Changing a minibinder against SSC5D, design by design

The target was soluble scavenger receptor cysteine-rich domain-containing protein SSC5D, from Clupeocephala.

Target sequence: GKEWCLFWTRIWTLNIRLVNGISTCSGRVEVFRDGQWGTVFDDGWDLTDAAVVCREMGCGDAIEAIGGAYFGQGAGQIFMGSVNCLGNETILSACESRRKGMYDHSKDAGVICDRK

Starting binder sequence: SREDRRIERYFRNAREMAERIFRLLEEFVERYAKSPEERREARRVIREERREYSRVARELQGEKREDAMSRHERYIERMRRRLHRRLSRFFDN

The two are predicted to dock like this:
């Protein structure tokens, strides 16, 4: 039924979201870890990384990998930094990255995906 | 090594995410199963998939292959499709 379909979609996309974009296919990239939402740092953030995010979100190809908190500053921990996706990952969490011990959100990463 | 640390971190995170998914599936089954028999059958499906995932993830991590992460992602995709097929019959319609 409806509850199953909504639940199924939610649990497999539970750990990533795009925030403050023009559509559900653009925005600040946030990841869910340790029971809370956190952000991704923009050091080394490129189209290869954005493509993984857009594909995970079901949003087609990436148009732009954008940083400097273009979509606004997030909050909480910066769970992923120095993200270095190979390009073939199906989820962002599978990419090489380093957890940052800082809480300065002026460099939060975002994406703009092809769909919408 | 840097590669070993990367692979270890990847699989640690993967196991944590998989376990969260299995727990959410169990919670859904407890709340929405239509009968005690269907609840038991659905729980059996989840238990079987959790056991097999644990075995496969451990094997992939131990192989130390360059494509271990890609193989894991492909397994996760197949497991997701299999879980959907096996569980939907209890909750669709």
């Amino acid at each position: 039924g409806k509850e199953w379909c909504l639940f199924w979609t939610r649990i497999w996309t539970l750990n990533i979201r795009l925030v403050n974009g023009i559509s559900t296919c653009s925005g600040r990239v946030e990841v869910f870890r340790d029971g809370q939402w956190g952000t991704v740092f923009d050091d080394g953030w490129d189209l290869t990384d954005a493509a993984v995010v857009c594909r995970e979100m079901g949003c087609g190809d990436a148009i732009e990998a954008i940083g400097g908190a273009y979509f606004g500053q997030g909050a909480g921990q910066i769970f992923m930094g120095s993200v270095n996706c190979l390009g073939n990952e199906t989820i962002l969490s599978a990419c090489e990255s380093r957890r940052k011990g800082m809480y300065d959100h002026s460099k939060d990463a975002g994406v703009i995906c092809d769909r919408k | 090594s840097r590669e070993d640390r990367r692979i270890e971190r990847y699989f640690r995170n993967a196991r944590e995410m998989a376990e969260r998914i299995f727990r959410l599936l169990e919670e859904f089954v407890e709340r929405y199963a239509k009968s005690p028999e269907e609840r038991r059958e659905a729980r059996r499906v989840i238990r079987e998939e959790r056991r097999e995932y644990s075995r496969v993830a451990r094997e992939l991590q131990g192989e130390k292959r360059e494509d271990a992460m890609s193989r894991h992602e492909r397994y996760i995709e197949r497991m997701r499709r299999r879980l959907h097929r096996r569980l939907s019959r209890f909750f669709d319609n």

All structures and binding outcomes here were computed, and none was tested by experiment.

The first design changed Arg80→Ile in the binder's third helix, where arginine lay against the target's Trp8 and Trp12. Swapping in isoleucine was predicted to make a weaker binder, so the starting design remained the incumbent, the best so far and the base for the next change. The variant could not be placed reliably on the target. Isoleucine branches right beside the backbone, and may have followed the tryptophan rings less easily than arginine's flexible chain.

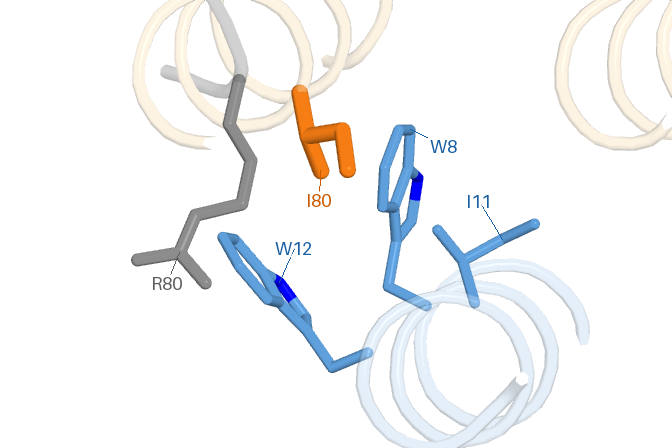
Arg80→Ile beside target Trp8, Ile11 and Trp12, with the old side chain gray, the new one orange and target residues blue. These views use one predicted model apiece and draw its polar contacts as dashes; only those that persist from model to model count as bonds in the text.

Next came Arg6→Glu in the first helix, at a position with no lasting target contact. The model suggested that this left affinity about where it was, and the change was not kept. Glu6 found no partner either. The binder's Glu26 and Glu27 gained salt bridges to target Arg115, without evident benefit.

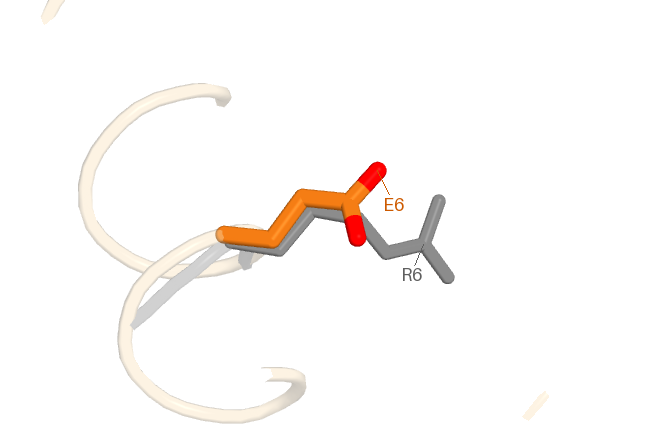
Arg6→Glu, with no target residue near enough to show.

Arg20→Leu replaced a first-helix arginine that rested on target Leu14. In this variant the predicted interaction was strengthened, and it became the incumbent. The binder shifted, bringing Leu20 against target Arg17, which also formed a salt bridge with binder Glu16. The binder's Leu24 met target Thr24, and its Glu27 hydrogen-bonded to that threonine's backbone. Removing a positive charge probably made Arg17 easier to approach.

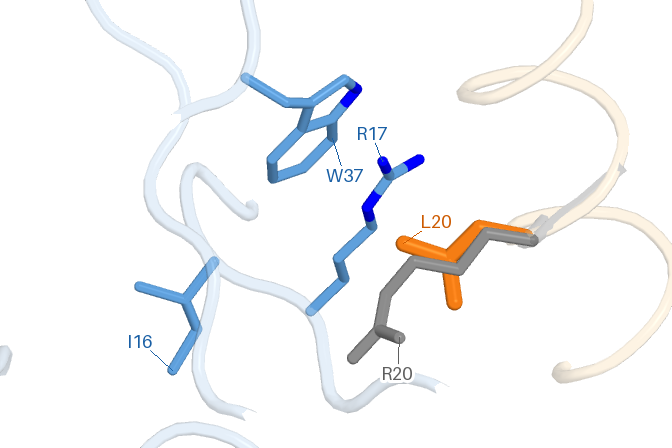
Arg20→Leu near target Ile16, Arg17 and Trp37.

Arg31→Lys altered a first-helix residue that lay against target Arg115, despite their like charges, and hydrogen-bonded to the backbone of target Lys116. Given lysine, predicted binding dropped. Lys31 held no steady contact, and the binder's Leu24 and Glu27 lost their links to target Thr24. Since the charge was unchanged, arginine's reach and flat, hydrogen-bonding tip probably mattered.

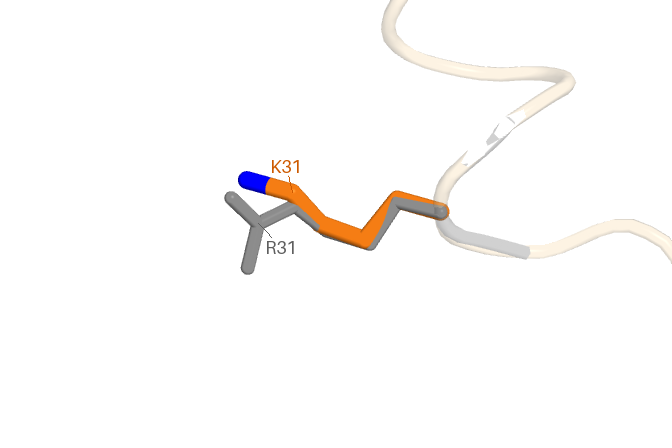
Arg31→Lys, with no target residue in drawing range.

The next design combined Leu25→Phe, Arg31→His and His84→Asp. Leu25, in the first helix, had nestled among target Trp4, Phe7, Trp8 and Ile11; Arg31 had met target Arg115 and Lys116; and His84, in the third helix, had touched target Trp8. Swapped into the incumbent, the changes severely impaired modelled binding, and no dependable arrangement emerged. Crowding at position 25 or a negative charge beside tryptophan could have contributed, but neither was isolated here.

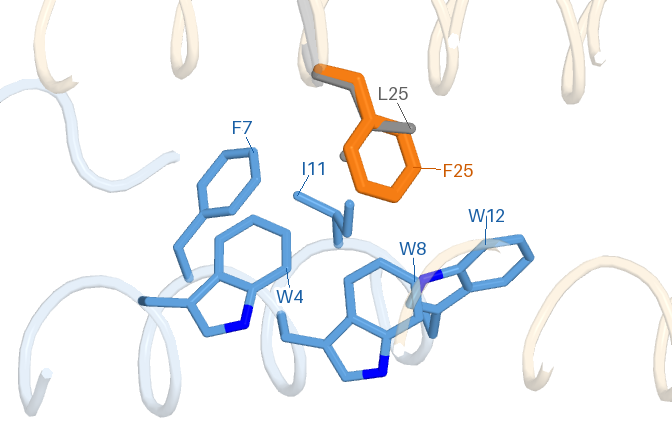
Leu25→Phe among target Trp4, Phe7, Trp8, Ile11 and Trp12.

Ile21→Leu, Arg80→Ile and Leu83→Phe came together. First-helix Ile21 had touched target Ile11 and Trp12, while third-helix Arg80 and Leu83 shared target Trp8, with Arg80 also reaching Trp12. Swapping in all three was expected to leave a far weaker binder. Its position on the target was uncertain. Isoleucine at 80 had already fared poorly alone, and the other changes may have further disturbed the fit around the tryptophans.

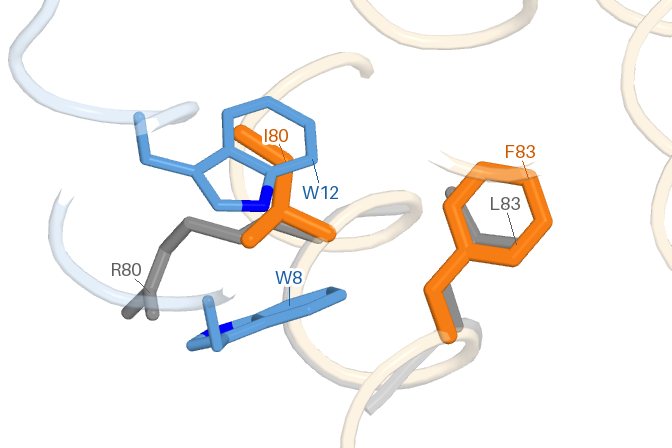
Arg80→Ile and Leu83→Phe beside target Trp8 and Trp12.

Met79→Ile changed a third-helix residue that only grazed target Trp12. The model put affinity lower than before. Ile79 made no steady contact, binder Leu20 moved from target Arg17 to Leu14, and the links from binder Leu24 and Glu27 to target Thr24 disappeared. The contacts at position 79 did not explain this, though altered packing within the binder might have.

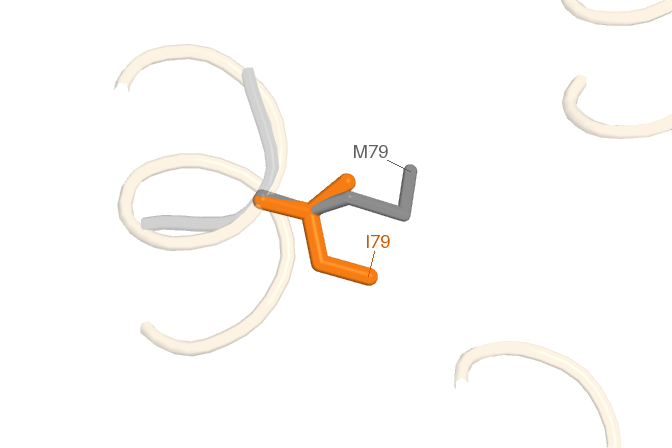
Met79→Ile, with no target residue close enough to draw.

Leu83→Tyr put an aromatic ring where leucine had leaned on target Trp8. In this variant the computed interaction was weakened. Tyr83 still touched Trp8, but binder Ser88 lost its hydrogen bond to target Trp4, while binder His84 gained one. The larger ring may have nudged the end of the third helix out of its preferred fit.

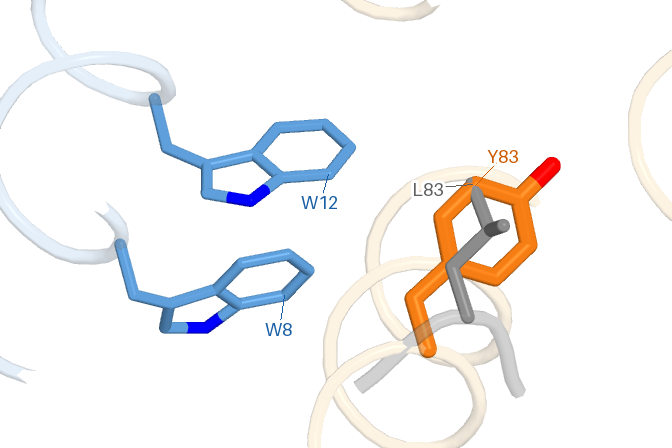
Leu83→Tyr beside target Trp8 and Trp12.

Phe28→Trp, His84→Leu and Phe91→Met followed. First-helix Phe28 had covered target Glu3, Trp4 and Phe7, and His84 had touched target Trp8. Phe91, in the binder's terminal loop, had rested on Trp4 and made a backbone hydrogen bond with target Gly1. With these changes, predicted binding fell. The new side chains kept the same partners, but the Gly1 bond vanished, as did packing between binder Leu25 and Phe7, Tyr32 and Glu3, and Ser88 and Trp4. The replacements seemingly loosened their neighbours' fit.

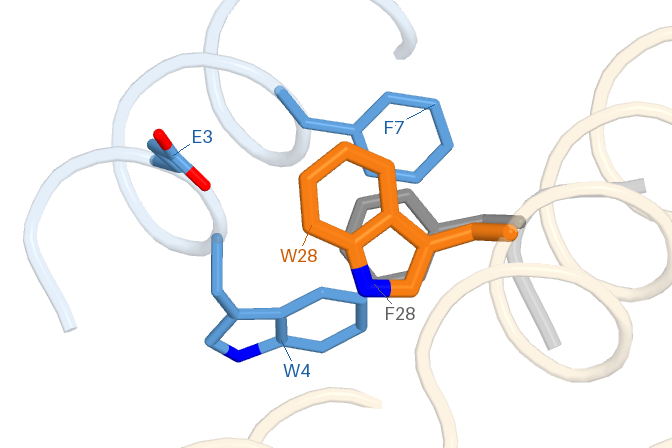
Phe28→Trp against target Glu3, Trp4 and Phe7.

His84→Glu changed only the histidine lying on target Trp8. Introduced into the incumbent, it impaired predicted binding, and the complex had no well-defined arrangement. As with the earlier aspartate, a likely difficulty was a carboxylate, which is costly to strip of water, sitting against an electron-rich aromatic ring.

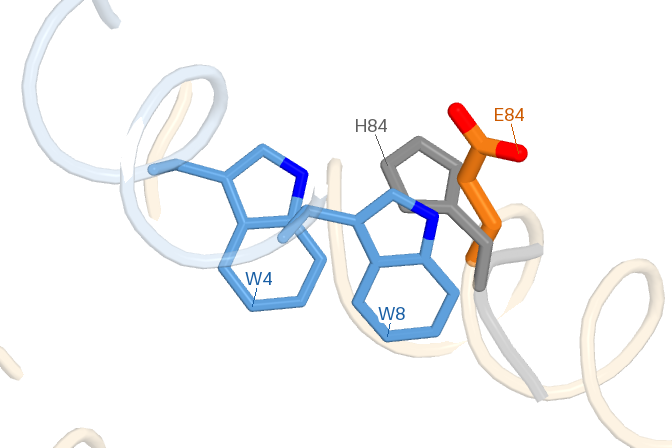
His84→Glu near target Trp4 and Trp8.

Another design made Tyr32→Trp, Leu87→Met and Phe91→Ala. First-helix Tyr32 had touched target Glu3, while third-helix Leu87 and the loop's Phe91 lay on target Trp4. Swapping these in was predicted to give a weaker binder. The binder shifted: Trp32 spread across target Glu3, Trp4 and Phe7, Met87 and Ala91 moved to target Trp8, and the backbone bond to target Gly1 was lost. Adding bulk on one side of Trp4 while removing it on another may have displaced the helices.

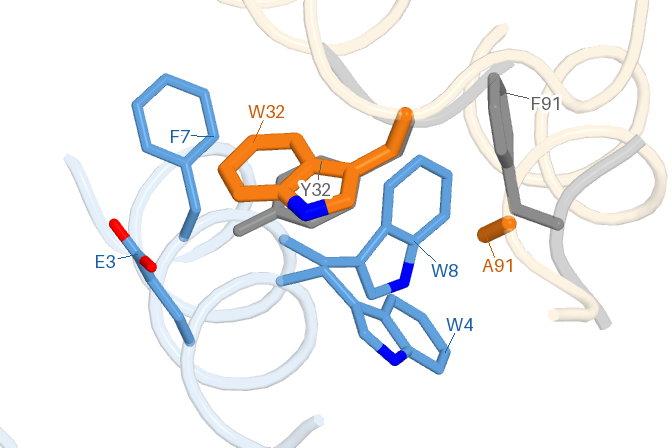
Tyr32→Trp and Phe91→Ala around target Glu3, Trp4, Phe7 and Trp8.

Arg80→Val returned to the arginine spanning target Trp8 and Trp12. The model suggested that affinity ended far lower than before, with no trustworthy placement of the binder. Valine branches beside the backbone like isoleucine and is shorter still, so it probably reached the rings poorly and suited the helix less well.

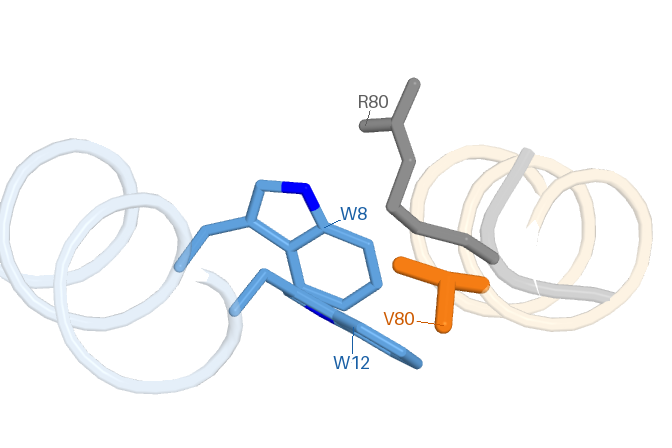
Arg80→Val beside target Trp8 and Trp12.

Arg6→Glu was then made in the Leu20 incumbent, where Arg6 still had no steady target partner. In this variant the predicted interaction was strengthened, and the change was carried forward. Glu6 made no steady contact, so the contacts offered no explanation. The same change had been neutral in the starting design, suggesting that its effect depended on the surrounding sequence or the binder's placement.

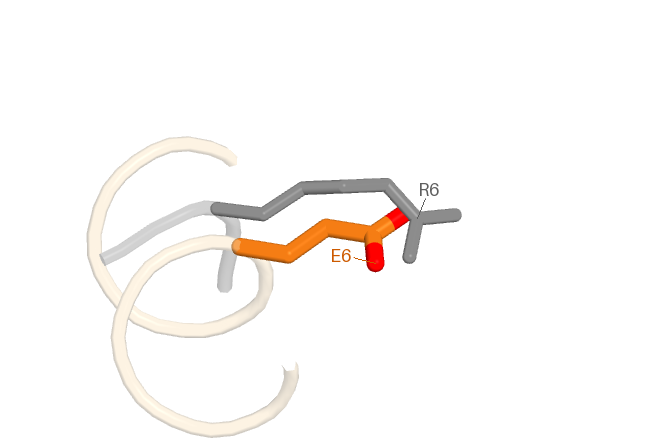
Arg6→Glu, with no target residue near enough to appear.

Asn13→Ser, Leu20→Phe and Phe28→Tyr all fell in the first helix. Asn13 had hydrogen-bonded to the backbone of target Gly35, Leu20 had touched target Arg17, and Phe28 had covered target Glu3, Trp4 and Phe7. Given these changes, predicted binding rose sharply, and all three entered the incumbent. Ser13 kept the Gly35 bond, and Phe20 reached target Thr24 and Met57 as well as Arg17. Tyr28 lay on Trp4 and Phe7 and added a hydrogen bond to Trp4's backbone. Broader packing and the new hydroxyl were both plausible contributors, but this design could not separate them.

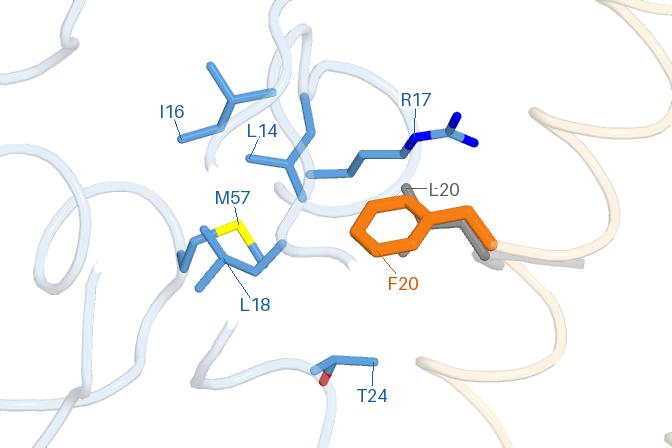
Leu20→Phe among target residues including Arg17, Thr24 and Met57.

Tyr28→Met replaced that tyrosine, with its contacts to target Trp4 and Phe7. Swapped into the incumbent, the change greatly impaired modelled binding. Met28 touched both residues but lacked the backbone hydrogen bond, and binder Met17 and Ser88 lost their packing on target Phe32 and Trp4, respectively. A flexible, nonpolar chain was apparently a poor substitute for a rigid ring holding a hydroxyl in place.

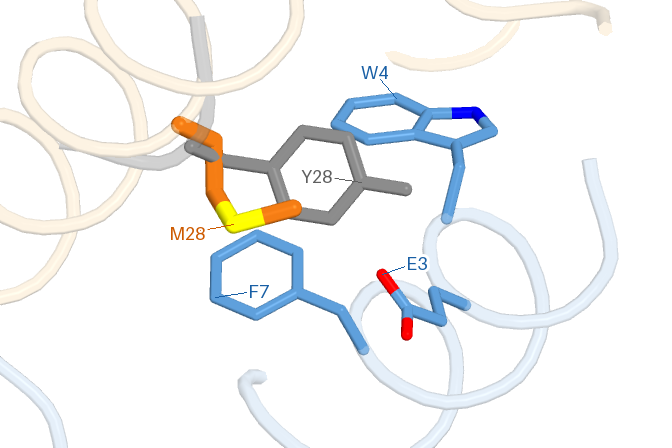
Tyr28→Met against target Glu3, Trp4 and Phe7.

The next design joined Phe20→Met, His84→Asp and Leu87→Tyr. Phe20 had contacted target Arg17, Thr24 and Met57, while His84 and Leu87 lay on target Trp8 and Trp4, respectively. Swapping in the three was expected to leave a much weaker binder. No reliable complex was available to interpret, although an acidic residue at 84 had again accompanied a loss.

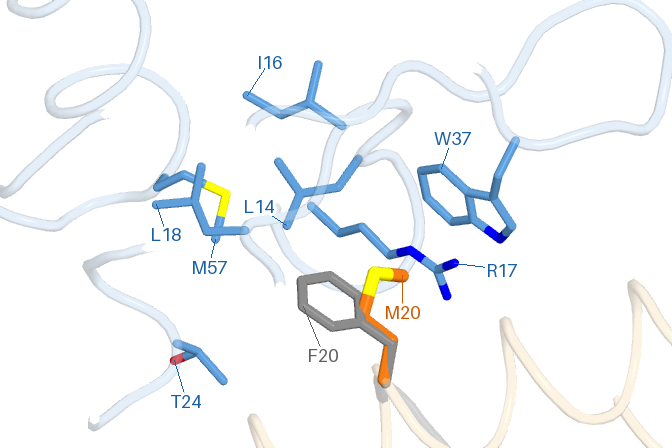
Phe20→Met among target residues including Leu14, Arg17, Thr24 and Met57.

Arg23→Met, Glu27→Phe and Leu87→Val came next. In the first helix, Arg23 had touched target Thr24, and Glu27 had lain on target Ser23 and Thr24, hydrogen-bonding to the threonine's side chain and backbone. Leu87 had rested on target Trp4. The model put affinity far lower than before. Met23 merely brushed target Leu18, and Phe27 touched Thr24 without the hydrogen bonds. Val87 stayed on Trp4, but binder Ser88 and Phe91 lost their hydrogen bonds to target Trp4 and Gly1. Losing polar anchors in separate regions probably contributed.

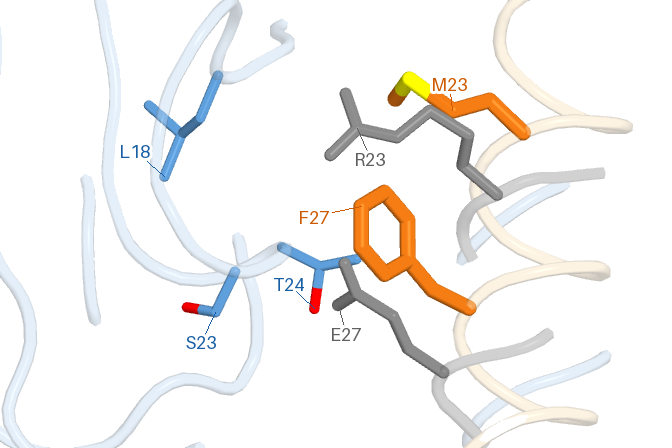
Glu27→Phe and Arg23→Met near target Leu18, Ser23 and Thr24.

Arg80→Leu and His84→Gln changed two residues that shared target Trp8, with Arg80 also touching target Trp12. In this variant the predicted interaction was strengthened, and both changes were kept. Leu80 contacted target Ile11 as well as both tryptophans, while Gln84 stayed on Trp8 and hydrogen-bonded to Trp12. The binder shifted, its Glu6 forming a salt bridge with target Arg99 and its Tyr10 meeting target Arg33, as its Glu16 and Phe20 left target Arg17. Leucine branches farther out than isoleucine or valine, and glutamine offers hydrogen bonding without glutamate's charge. Either could have helped, but neither was tried alone.

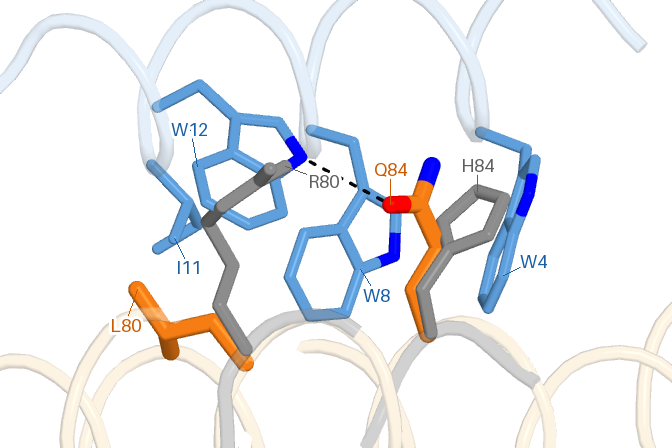
Arg80→Leu and His84→Gln beside target Trp4, Trp8, Ile11 and Trp12.

Tyr32→His altered the first-helix ring resting on target Glu3. Given histidine, predicted binding stayed about level, and the incumbent was retained. His32 still touched Glu3, though binder Asp92 lost a backbone hydrogen bond to target Gly1. A smaller ring seemed sufficient for this contact.

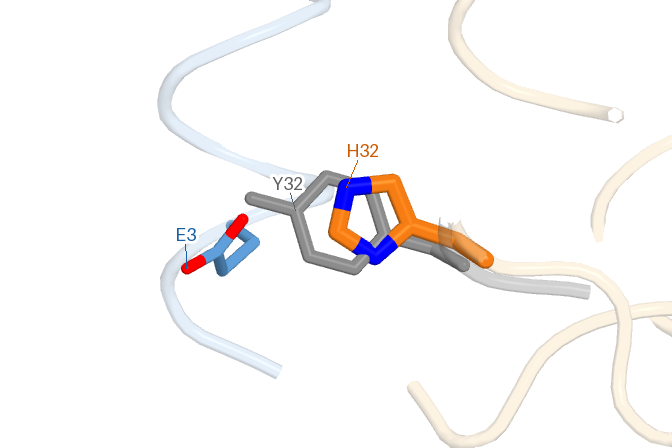
Tyr32→His beside target Glu3.

The best design overall carried Arg6→Glu, Asn13→Ser, Arg20→Phe (by way of leucine), Phe28→Tyr, Arg80→Leu and His84→Gln. It was predicted to bind far better than the start, with a confidently modelled interface.

Final binder sequence: SREDREIERYFRSAREMAEFIFRLLEEYVERYAKSPEERREARRVIREERREYSRVARELQGEKREDAMSRHERYIERMLRRLQRRLSRFFDN

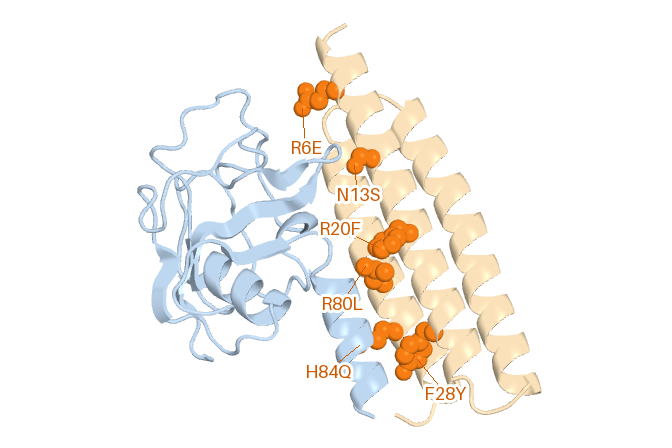
The whole final complex, with the target pale blue, the binder pale orange and side chains that differ from the start as orange spheres.

The predictions favored a binder whose first and third helices fitted closely around the target's Trp4, Phe7, Trp8, Ile11 and Trp12. The binder's Ile21, Leu24, Leu25, Leu80, Leu83, Leu87 and Phe91 supplied the nonpolar surface. Its position 28 did best with tyrosine, combining a ring with a hydrogen bond to the target backbone, and positions 80 and 84 did best with leucine and neutral glutamine together. Position 20 favored leucine over arginine, and ended as phenylalanine against target Leu14. Polar contacts surrounded this core, pairing binder Glu6, Ser13, Arg74 and Glu77 with target Arg99, Gly35, Glu96 and Thr90, respectively.

The predictions disfavored isoleucine or valine at binder position 80, acidic residues at 84, methionine at 28, tyrosine at 83, lysine at 31 and isoleucine at 79. Designs altering Ile21, Leu25, Glu27, Leu87 or Phe91 also fared worse, though always with other changes present. Overall, they favored nonpolar side chains shaped to fit the target's rings, with uncharged hydrogen-bonding groups beside them.